Scientist: The target is a nucleotide-binding protein of the UspA family, from Nitrososphaerota.

Target sequence: MFSKILVGIDGSEYSRNAVNYALDLAVKYGSELFLLAIVPSKVHHGDSSGVFGMVAPSYFNEYKKEAEKWFEEIISHINKENTIDSSTRVKSEVITTPFSTPASILNYAEERDVDLIVIGTRGNSGLKKMLLGSVAADVVTYSYCPVLVVK

Starting minibinder: GLFEEIKEMLEELKKIIKKSKDEDIIKRAENFVALTKKELEKLFEYVKKNPNVDKETVEKDLEKAKKMVNKILKDFVKKVEEENQ

A model of the two together, with the target as the first chain:
Amino acid sequence: MFSKILVGIDGSEYSRNAVNYALDLAVKYGSELFLLAIVPSKVHHGDSSGVFGMVAPSYFNEYKKEAEKWFEEIISHINKENTIDSSTRVKSEVITTPFSTPASILNYAEERDVDLIVIGTRGNSGLKKMLLGSVAADVVTYSYCPVLVVK
Amino acid sequence: GLFEEIKEMLEELKKIIKKSKDEDIIKRAENFVALTKKELEKLFEYVKKNPNVDKETVEKDLEKAKKMVNKILKDFVKKVEEENQ
């Protein structure tokens, strides 16, 4: 059970909490852990995030560098805890697609036969009026596998 | 165009999953088709409402989407073929 765990990461406190739960489960179940960051696109981010079309090359590179810092922090923590072998059991990736963040998470999961998705209730823009962010809601709605939503 | 090509690939997947007796395969394929159609419709409407959008960027993104759909379609075809062996 839970042989392949996917965690959505956007640098928010909510996604950091999600990573902690996913790591605990990966230790307990001997799981492979996938760390995924999705570059926001203009289509699903509106005009507030993008000065350029869907994703300009310079914006992608900047976001990728920031996401790699998040991954390095997570992997460094895993290595200090000496809980799992990050070189063989942790995969990390920054991607861009024309699809929304939830669709990108789900498509990534399908391609790798992920059997648990772990996400925070909100992302970087977590609005106080919403009990559940739109990304988490869509992931739960369309997921083929269990979803652990972390508050 | 690429929109129609991807829609045709999704219809092909729908035909293939009708041959499956595995409810998990059927559910996964149906969820993938439903979500992908929703996302394609959103992109199509965005392009219609924004005639000044960089068409080259849209085409590049659609090519990426086509490659992803094709890979996932092939994976589902393989799963259905294996259940019939």

Where is the site?

Colleague: Binder helices 2 and 3 cover the target's Pro98–Ser100 loop, a helix bearing Ala103, Leu106, Asn107, Glu110 and Glu111, and nearby Asp113, Tyr142 and Tyr144. All structures and effects here are computed, and none is measured. Each design alters the reference, meaning the best binder so far.

Scientist: What does p.Phe32Asn + p.Met68His do? Both original residues contact target Asn107, and Met68 also meets target Phe99.

Colleague: Predicted affinity decreases sharply, and no reliable binding pose emerges. Making both hydrophobic side chains polar may weaken the packing between the binder's helices and against the target.

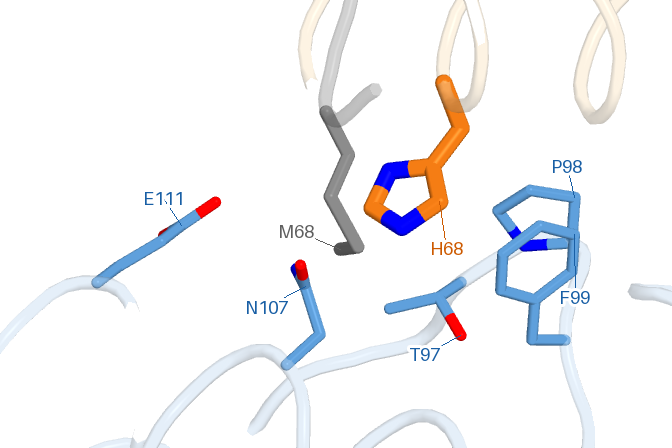
Binder change p.Met68His near target Phe99 and Asn107, with the old side chain gray, the new one orange and target residues blue. Dashes in these pictures mark polar contacts in a single prediction; the text goes by what most predictions agree on, which may be fewer bonds.

Scientist: And p.Phe32Glu + p.Leu35Phe + p.Lys38His? On the target, Phe32 touches Asn107, Leu35 lies against Ala103, Leu106 and Tyr142, and Lys38 grazes Asp138 and Tyr142.

Colleague: It ranks far lower, with no dependable placement. A new negative charge near an acidic surface, or crowding at position 35, could be responsible.

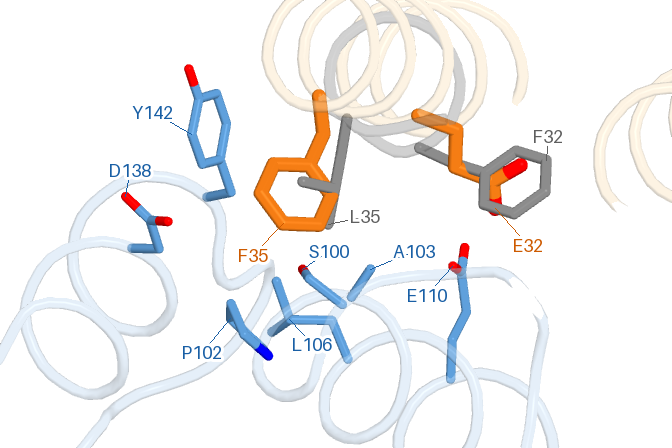
Changes p.Leu35Phe + p.Phe32Glu near target Ala103, Leu106 and Tyr142.

Scientist: What about p.Arg28Asn + p.Lys64Arg + p.Phe76Ser? Arg28 forms salt bridges with target Glu110 and Asp113 and touches Tyr144. Lys64 brushes target Thr96, and Phe76 rests on target Glu110.

Colleague: It scores far below the reference, and its pose is uncertain. Removing both a positive charge and a ring probably undermines the grip around target Glu110.

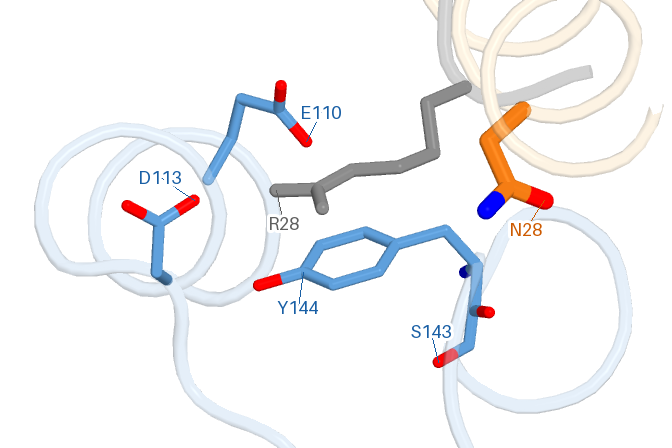
Change p.Arg28Asn, overlaid on the earlier pose, near target Glu110, Asp113 and Tyr144.

Scientist: How does p.Tyr46Phe + p.Thr57Tyr + p.Asp61Glu fare? Tyr46 contacts target Val43, Thr57 and Asp61 meet target Met54, and Asp61 also touches target Pro98.

Colleague: Predicted affinity increases, making this the reference. Phe46 nestles against target Val43, Gly50, Val51 and Phe52, and Tyr57 meets target Phe60. Glu61 hydrogen-bonds to target Thr96 and the Thr97 backbone, and binder Lys64 also bonds to Thr96. Broader hydrophobic contact and glutamate's longer reach may both help, but their shares are unknown.

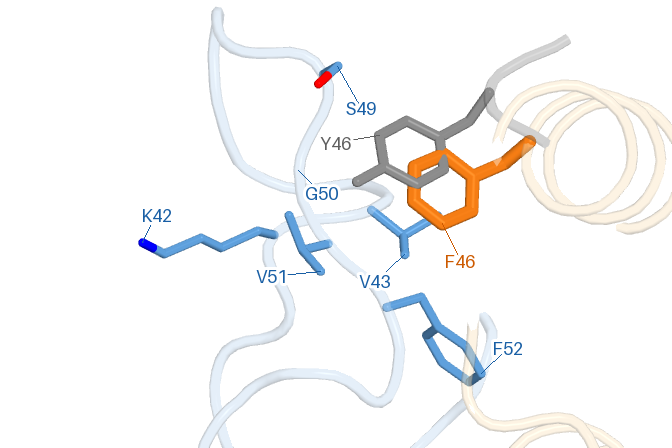
Change p.Tyr46Phe beside target Val43, Gly50, Val51 and Phe52.

Scientist: What happens with p.Glu39Asp + p.Phe76Tyr? Glu39 lies against target Phe99 and Ala103 and hydrogen-bonds to the side chain and backbone of Ser100. Phe76 contacts target Glu110.

Colleague: The pair is predicted to be strongly deleterious. Asp39 keeps the bonds but leaves target Phe99 and Ala103, while Tyr76 hydrogen-bonds to target Glu110. The binder shifts, perhaps to accommodate the shorter acid, and its Arg28 loses target Asp113.

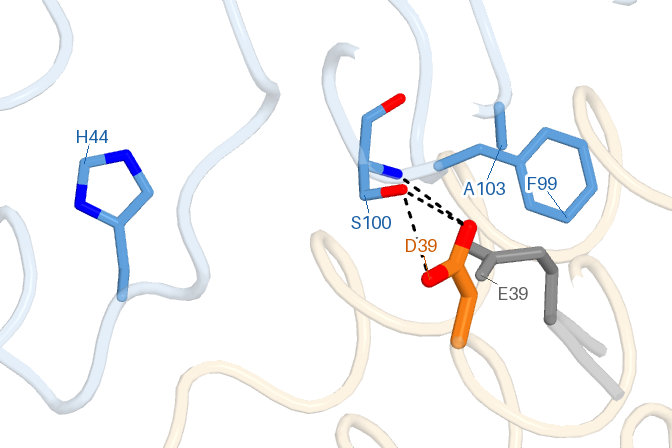
Change p.Glu39Asp beside target Phe99, Ser100 and Ala103.

Scientist: And p.Leu13Ile + p.Ile72Lys? Leu13, in helix 1, has no lasting target contact, while Ile72 sits against target Glu110 and Glu111.

Colleague: They are predicted to be neutral, so the reference stays. Ile13 remains off the interface, and Lys72 touches target Asn107 and forms a salt bridge with Glu110. That may offset packing on target Leu106 and Phe99 lost as the binder moves.

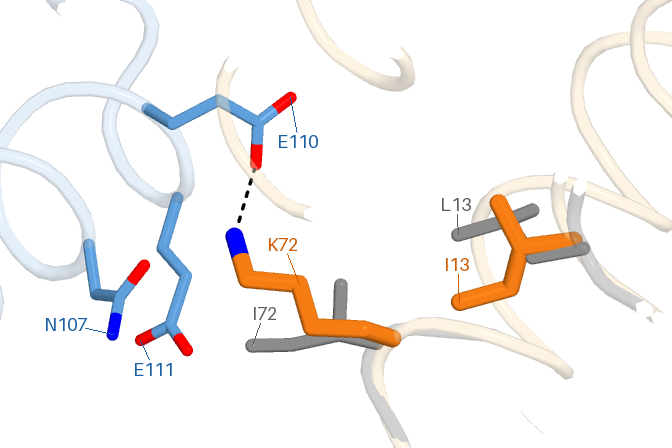
Changes p.Ile72Lys + p.Leu13Ile, with the old binder overlaid on the new pose, and target Asn107, Glu110 and Glu111.

Scientist: What of p.Thr36Tyr + p.Ala65Leu? Thr36 only skims target Phe99 and Asn107, and Ala65 contacts that same Phe99.

Colleague: This ranks lower. Tyr36 finds little contact, and Leu65 stays on target Phe99. The added bulk may displace the binder, whose Glu61 loses its bond to target Thr96.

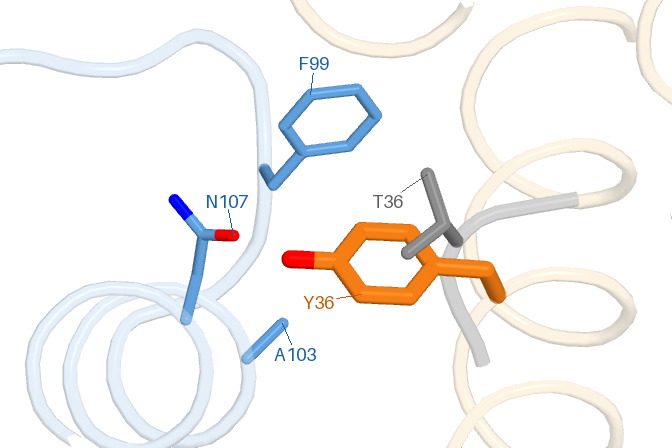
Change p.Thr36Tyr near target Phe99, Ala103 and Asn107.

Scientist: How about p.Glu61His + p.Ile72Thr + p.Phe76Tyr? Glu61 bonds to target Thr96 and Thr97 and touches Pro98. Ile72 contacts target Glu110 and Glu111, and Phe76 shares Glu110.

Colleague: Predicted affinity decreases greatly. In a shifted pose, His61 lies against target Phe52, Gly53 and Met54, Thr72 has no steady partner, and Tyr76 bonds to target Glu110. Helix 3 probably suffers from losing support at separate points.

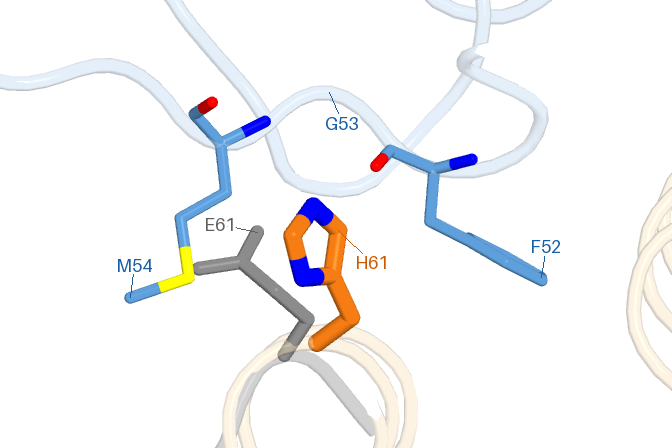
Change p.Glu61His, with the old binder overlaid on the new pose, near target Phe52, Gly53 and Met54.

Scientist: What does p.Gly1Ser + p.Val58Leu do? Neither original residue steadily touches the target.

Colleague: It scores above the reference and replaces it. Neither new residue makes steady contact either. Binder Tyr57 gains target Val55, while binder Lys79 loses its salt bridge to target Asp113. These contacts don't explain the gain, though leucine's greater preference for helices might contribute.

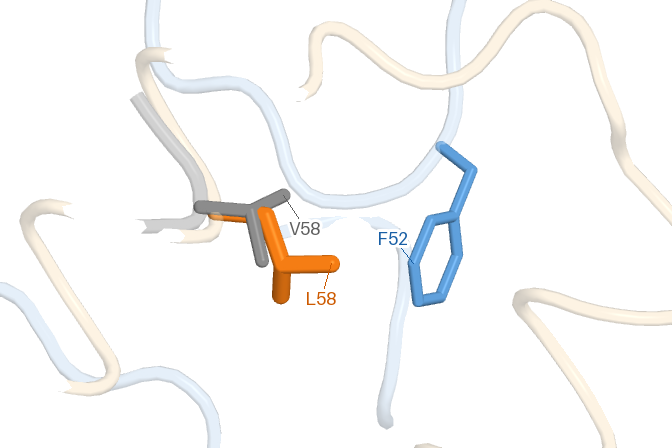
Change p.Val58Leu with target Phe52.

Scientist: And p.Glu39Asp alone? Glu39 still bonds to target Ser100 and contacts Phe99 and Ala103.

Colleague: Predicted affinity decreases steeply. Asp39 holds target Ser100 and Phe99 but loses Ala103. Binder Leu35 also leaves target Leu106, and binder Glu61 and Lys64 lose bonds to target Thr96. With the charge unchanged, length seems decisive: a shorter side chain may keep its bonds only at the expense of contacts elsewhere.

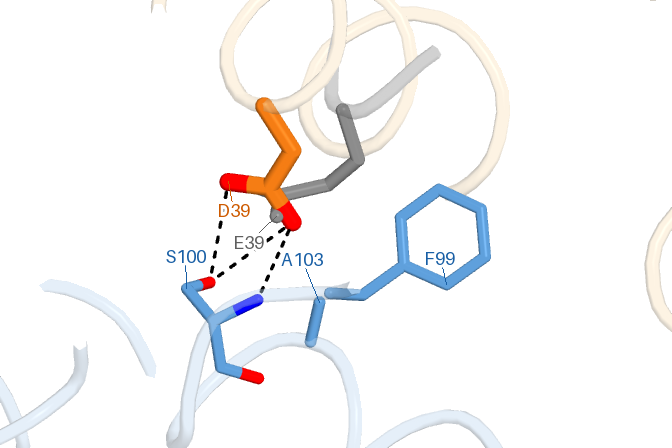
Change p.Glu39Asp with target Phe99, Ser100 and Ala103.

Scientist: What about p.Ile72Lys + p.Phe76Tyr? Both original residues rest on target Glu110, and Ile72 also on Glu111.

Colleague: Together they rank far lower. Lys72 forms a salt bridge and Tyr76 a hydrogen bond with target Glu110, but the binder shifts, and its Glu39 loses target Phe99 and the Ser100 backbone. Since Lys72 is tolerated in an earlier design, the combination may be the problem.

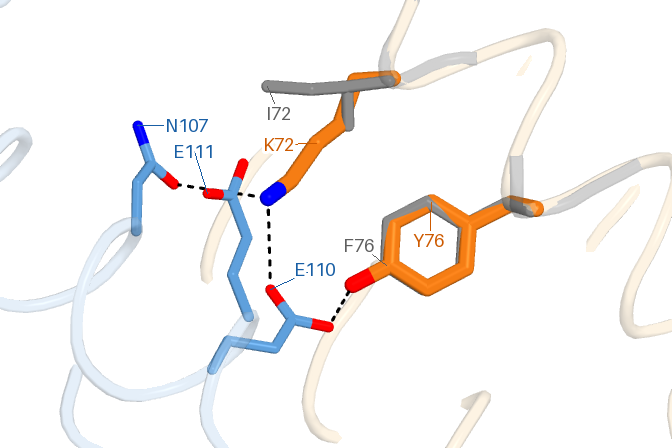
Changes p.Ile72Lys + p.Phe76Tyr, with the old binder overlaid on the new pose, near target Asn107, Glu110 and Glu111.

Scientist: How does p.Arg28Val + p.Asp75Tyr compare? Arg28 pairs with target Glu110 and Asp113 and leans on Tyr144, while Asp75 hardly reaches target Glu111.

Colleague: It scores far below the reference, without a trustworthy pose. Valine, like asparagine, lacks arginine's charge and reach, which probably matter at this acidic patch. Neither replacement comes alone, however.

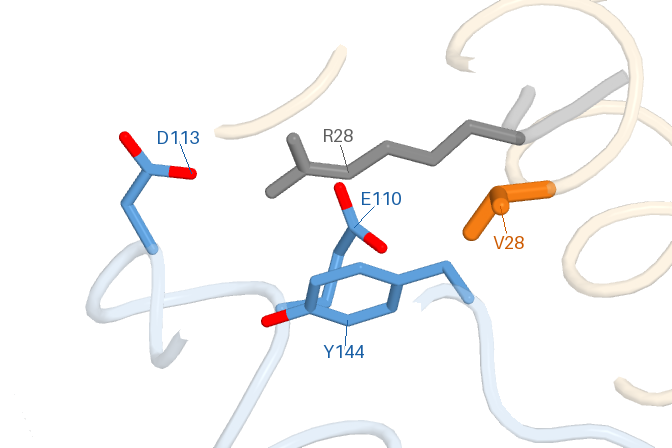
Change p.Arg28Val, overlaid on the earlier pose, near target Glu110, Asp113 and Tyr144.

Scientist: And p.Leu35Val + p.Lys64Leu? Leu35 contacts target Ala103, Leu106 and Tyr142, and Lys64 bonds to the side chain and backbone of target Thr96.

Colleague: The effect is predicted to be strongly deleterious. The pose moves, Val35 falls short of target Leu106, and Leu64 merely grazes target Pro98. Binder Glu61 loses target Thr96 too. A less filled hydrophobic patch and the missing hydrogen bonds could both contribute.

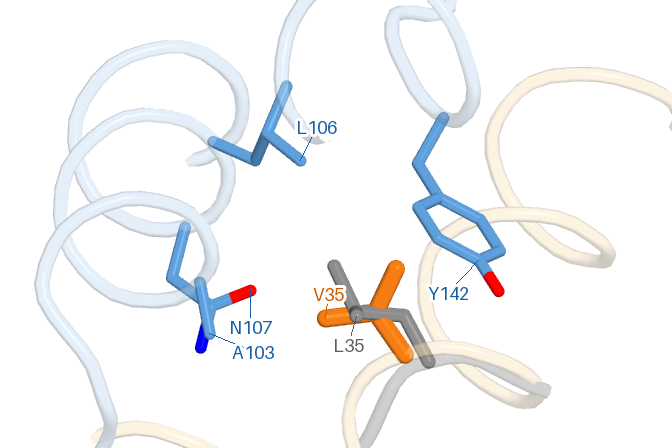
Change p.Leu35Val near target Ala103, Leu106 and Tyr142.

Scientist: What does p.Thr36Asn do? Thr36 makes only glancing contact with target Phe99 and Asn107.

Colleague: It is predicted to be beneficial and is carried forward. Asn36 hydrogen-bonds to target Asn107, although binder Met68 loses target Glu111. Amides can both donate and accept hydrogen bonds, and this one seems to reach its partner without tyrosine's bulk.

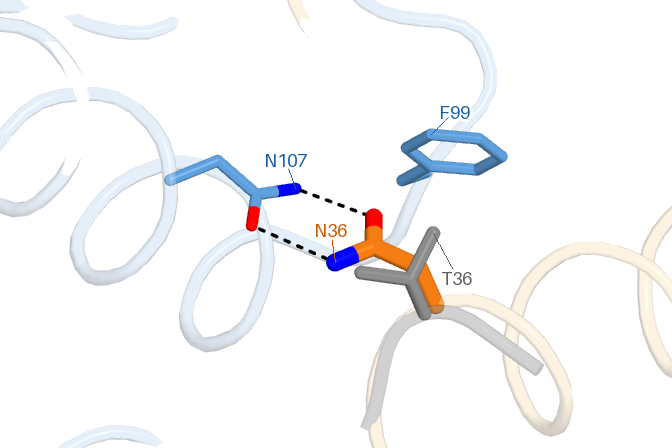
Change p.Thr36Asn beside target Phe99 and Asn107.

Scientist: And p.Leu40Phe? Leu40 lies against target Phe99.

Colleague: Predicted affinity decreases. Phe40 keeps that contact, but binder Glu61 and Lys64 lose their bonds to the backbone of target Thr97 and Thr96, respectively. The larger ring may disturb how helix 3 meets the loop.

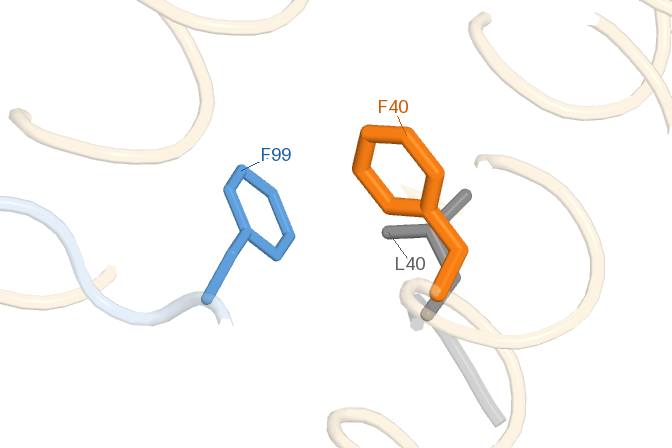
Change p.Leu40Phe beside target Phe99.

Scientist: What about p.Asn36Gln + p.Tyr57Val + p.Lys71Glu? Asn36 bonds to target Asn107, Tyr57 now rests on target Gly53, and Lys71 touches target Glu111 and bonds to its backbone.

Colleague: This ranks much lower. Gln36 and Val57 keep their partners, but Glu71 has none. Repulsion from target Glu111 is a plausible cause, though the longer amide or the missing ring could also matter.

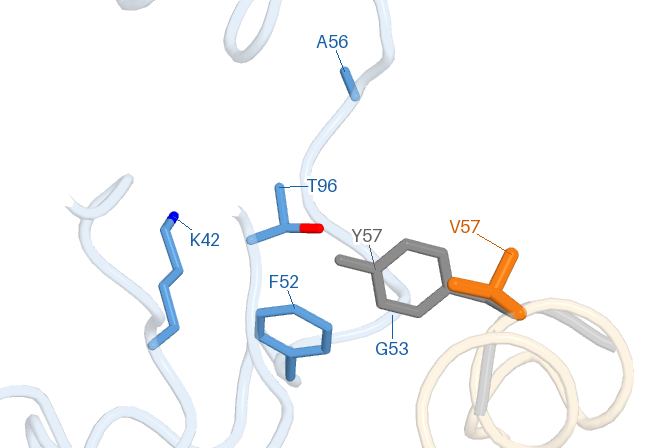
Change p.Tyr57Val near target Phe52 and Gly53.

Scientist: How does p.Glu39Asp + p.Lys60Glu + p.Ile72Lys fare? Glu39 contacts target Phe99, Ser100 and Ala103, Lys60 has no stable partner, and Ile72 meets target Glu110 and Glu111.

Colleague: It scores well below the reference, a large drop. Asp39 again loses target Ala103, Glu60 stays free, and Lys72 pairs with target Glu110. The binder slides, losing packing on target Leu106 and the salt bridge to Asp113. Asp39 is the likeliest cause, given its effect alone.

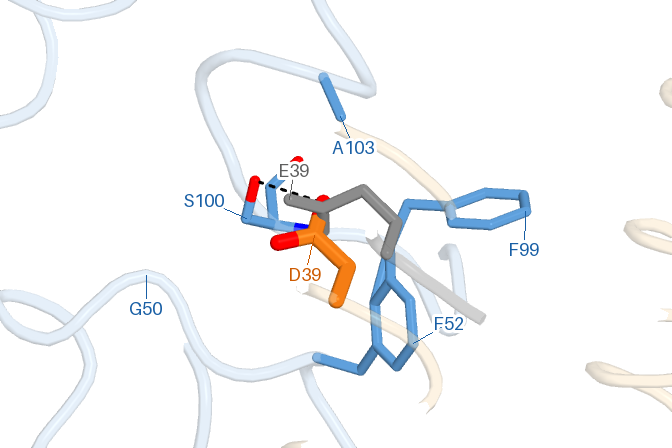
Change p.Glu39Asp near target Phe99, Ser100 and Ala103.

Scientist: And p.Lys60Glu + p.Phe76Tyr? Lys60 lacks steady target contact, and Phe76 leans on target Glu110.

Colleague: Predicted affinity is essentially unchanged, and the reference stays. Glu60 has no partner, while Tyr76 keeps the packing and adds a hydrogen bond to target Glu110. This suggests that the earlier losses with Tyr76 depend on the accompanying changes.

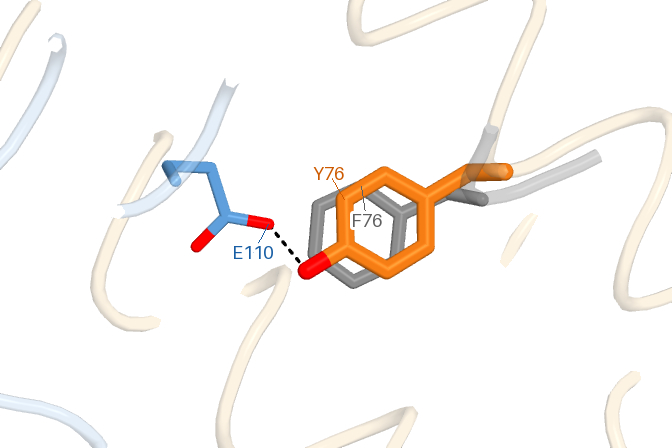
Change p.Phe76Tyr beside target Glu110.

Scientist: What does p.Leu35Ile + p.Met68Phe do? Leu35 contacts target Ala103, Leu106 and Tyr142, and Met68 touches target Asn107.

Colleague: It ranks lower. Phe68 reaches target Glu111 as well as Asn107, but Ile35, like valine, misses target Leu106. Binder Lys38 loses its bond to target Tyr142, and binder Glu61 its bonds to target Thr96 and Thr97. Leucine's shape may fit best, although the new ring could share the blame.

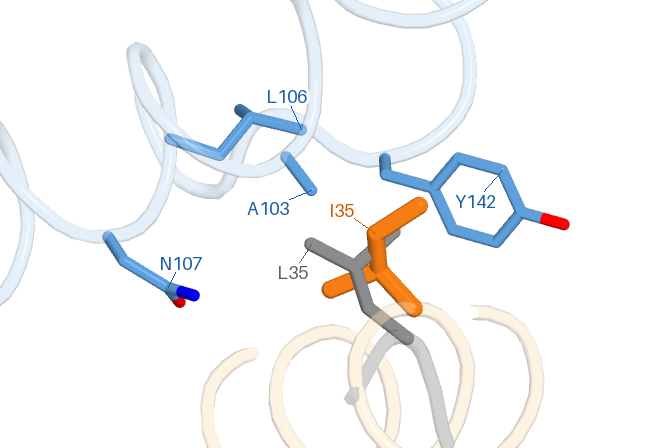
Change p.Leu35Ile near target Ala103, Leu106 and Tyr142.

Scientist: Which design is best overall?

Colleague: The one carrying p.Gly1Ser + p.Thr36Asn + p.Tyr46Phe + p.Thr57Tyr + p.Val58Leu + p.Asp61Glu. It ranks far above the start, and its interface is confidently predicted.

Final sequence: SLFEEIKEMLEELKKIIKKSKDEDIIKRAENFVALNKKELEKLFEFVKKNPNVDKEYLEKELEKAKKMVNKILKDFVKKVEEENQ

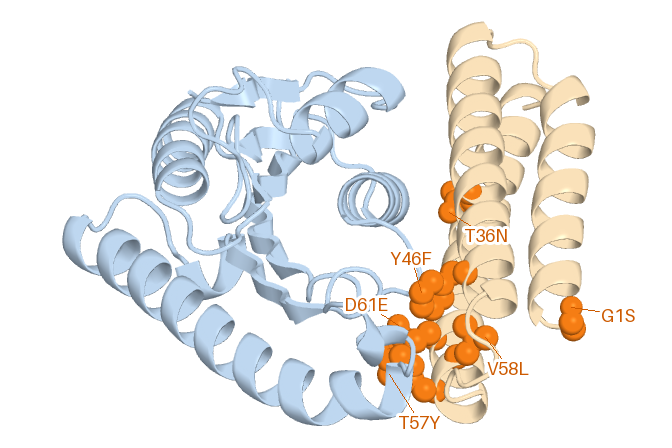
The final complex, with the target pale blue, the binder pale orange and side chains that differ from the start as orange spheres.

Scientist: So what does this target want from a binder?

Colleague: The predictions favor glutamate at binder position 39 for target Ser100, asparagine at 36 for target Asn107, and leucine over phenylalanine at 40 for target Phe99. Single changes support each of these.

With less certainty, they favor binder Leu35 against target Ala103, Leu106 and Tyr142, Phe46 against target Val43 and Phe52, and Tyr57 near target Gly53. Binder Glu61 and Lys64 supply hydrogen bonds around target Thr96. The target's acidic patch of Glu110, Glu111 and Asp113 suits positive Arg28 and Lys71, with packing from Ile72 and an aromatic ring at 76.

They argue against shortening binder Glu39, stripping positive charge from opposite the acidic patch, making Phe32 and Met68 polar together, crowding target Phe99, or combining Lys72 with Tyr76. A new hydrogen bond seems to pay only when the surrounding contacts largely survive.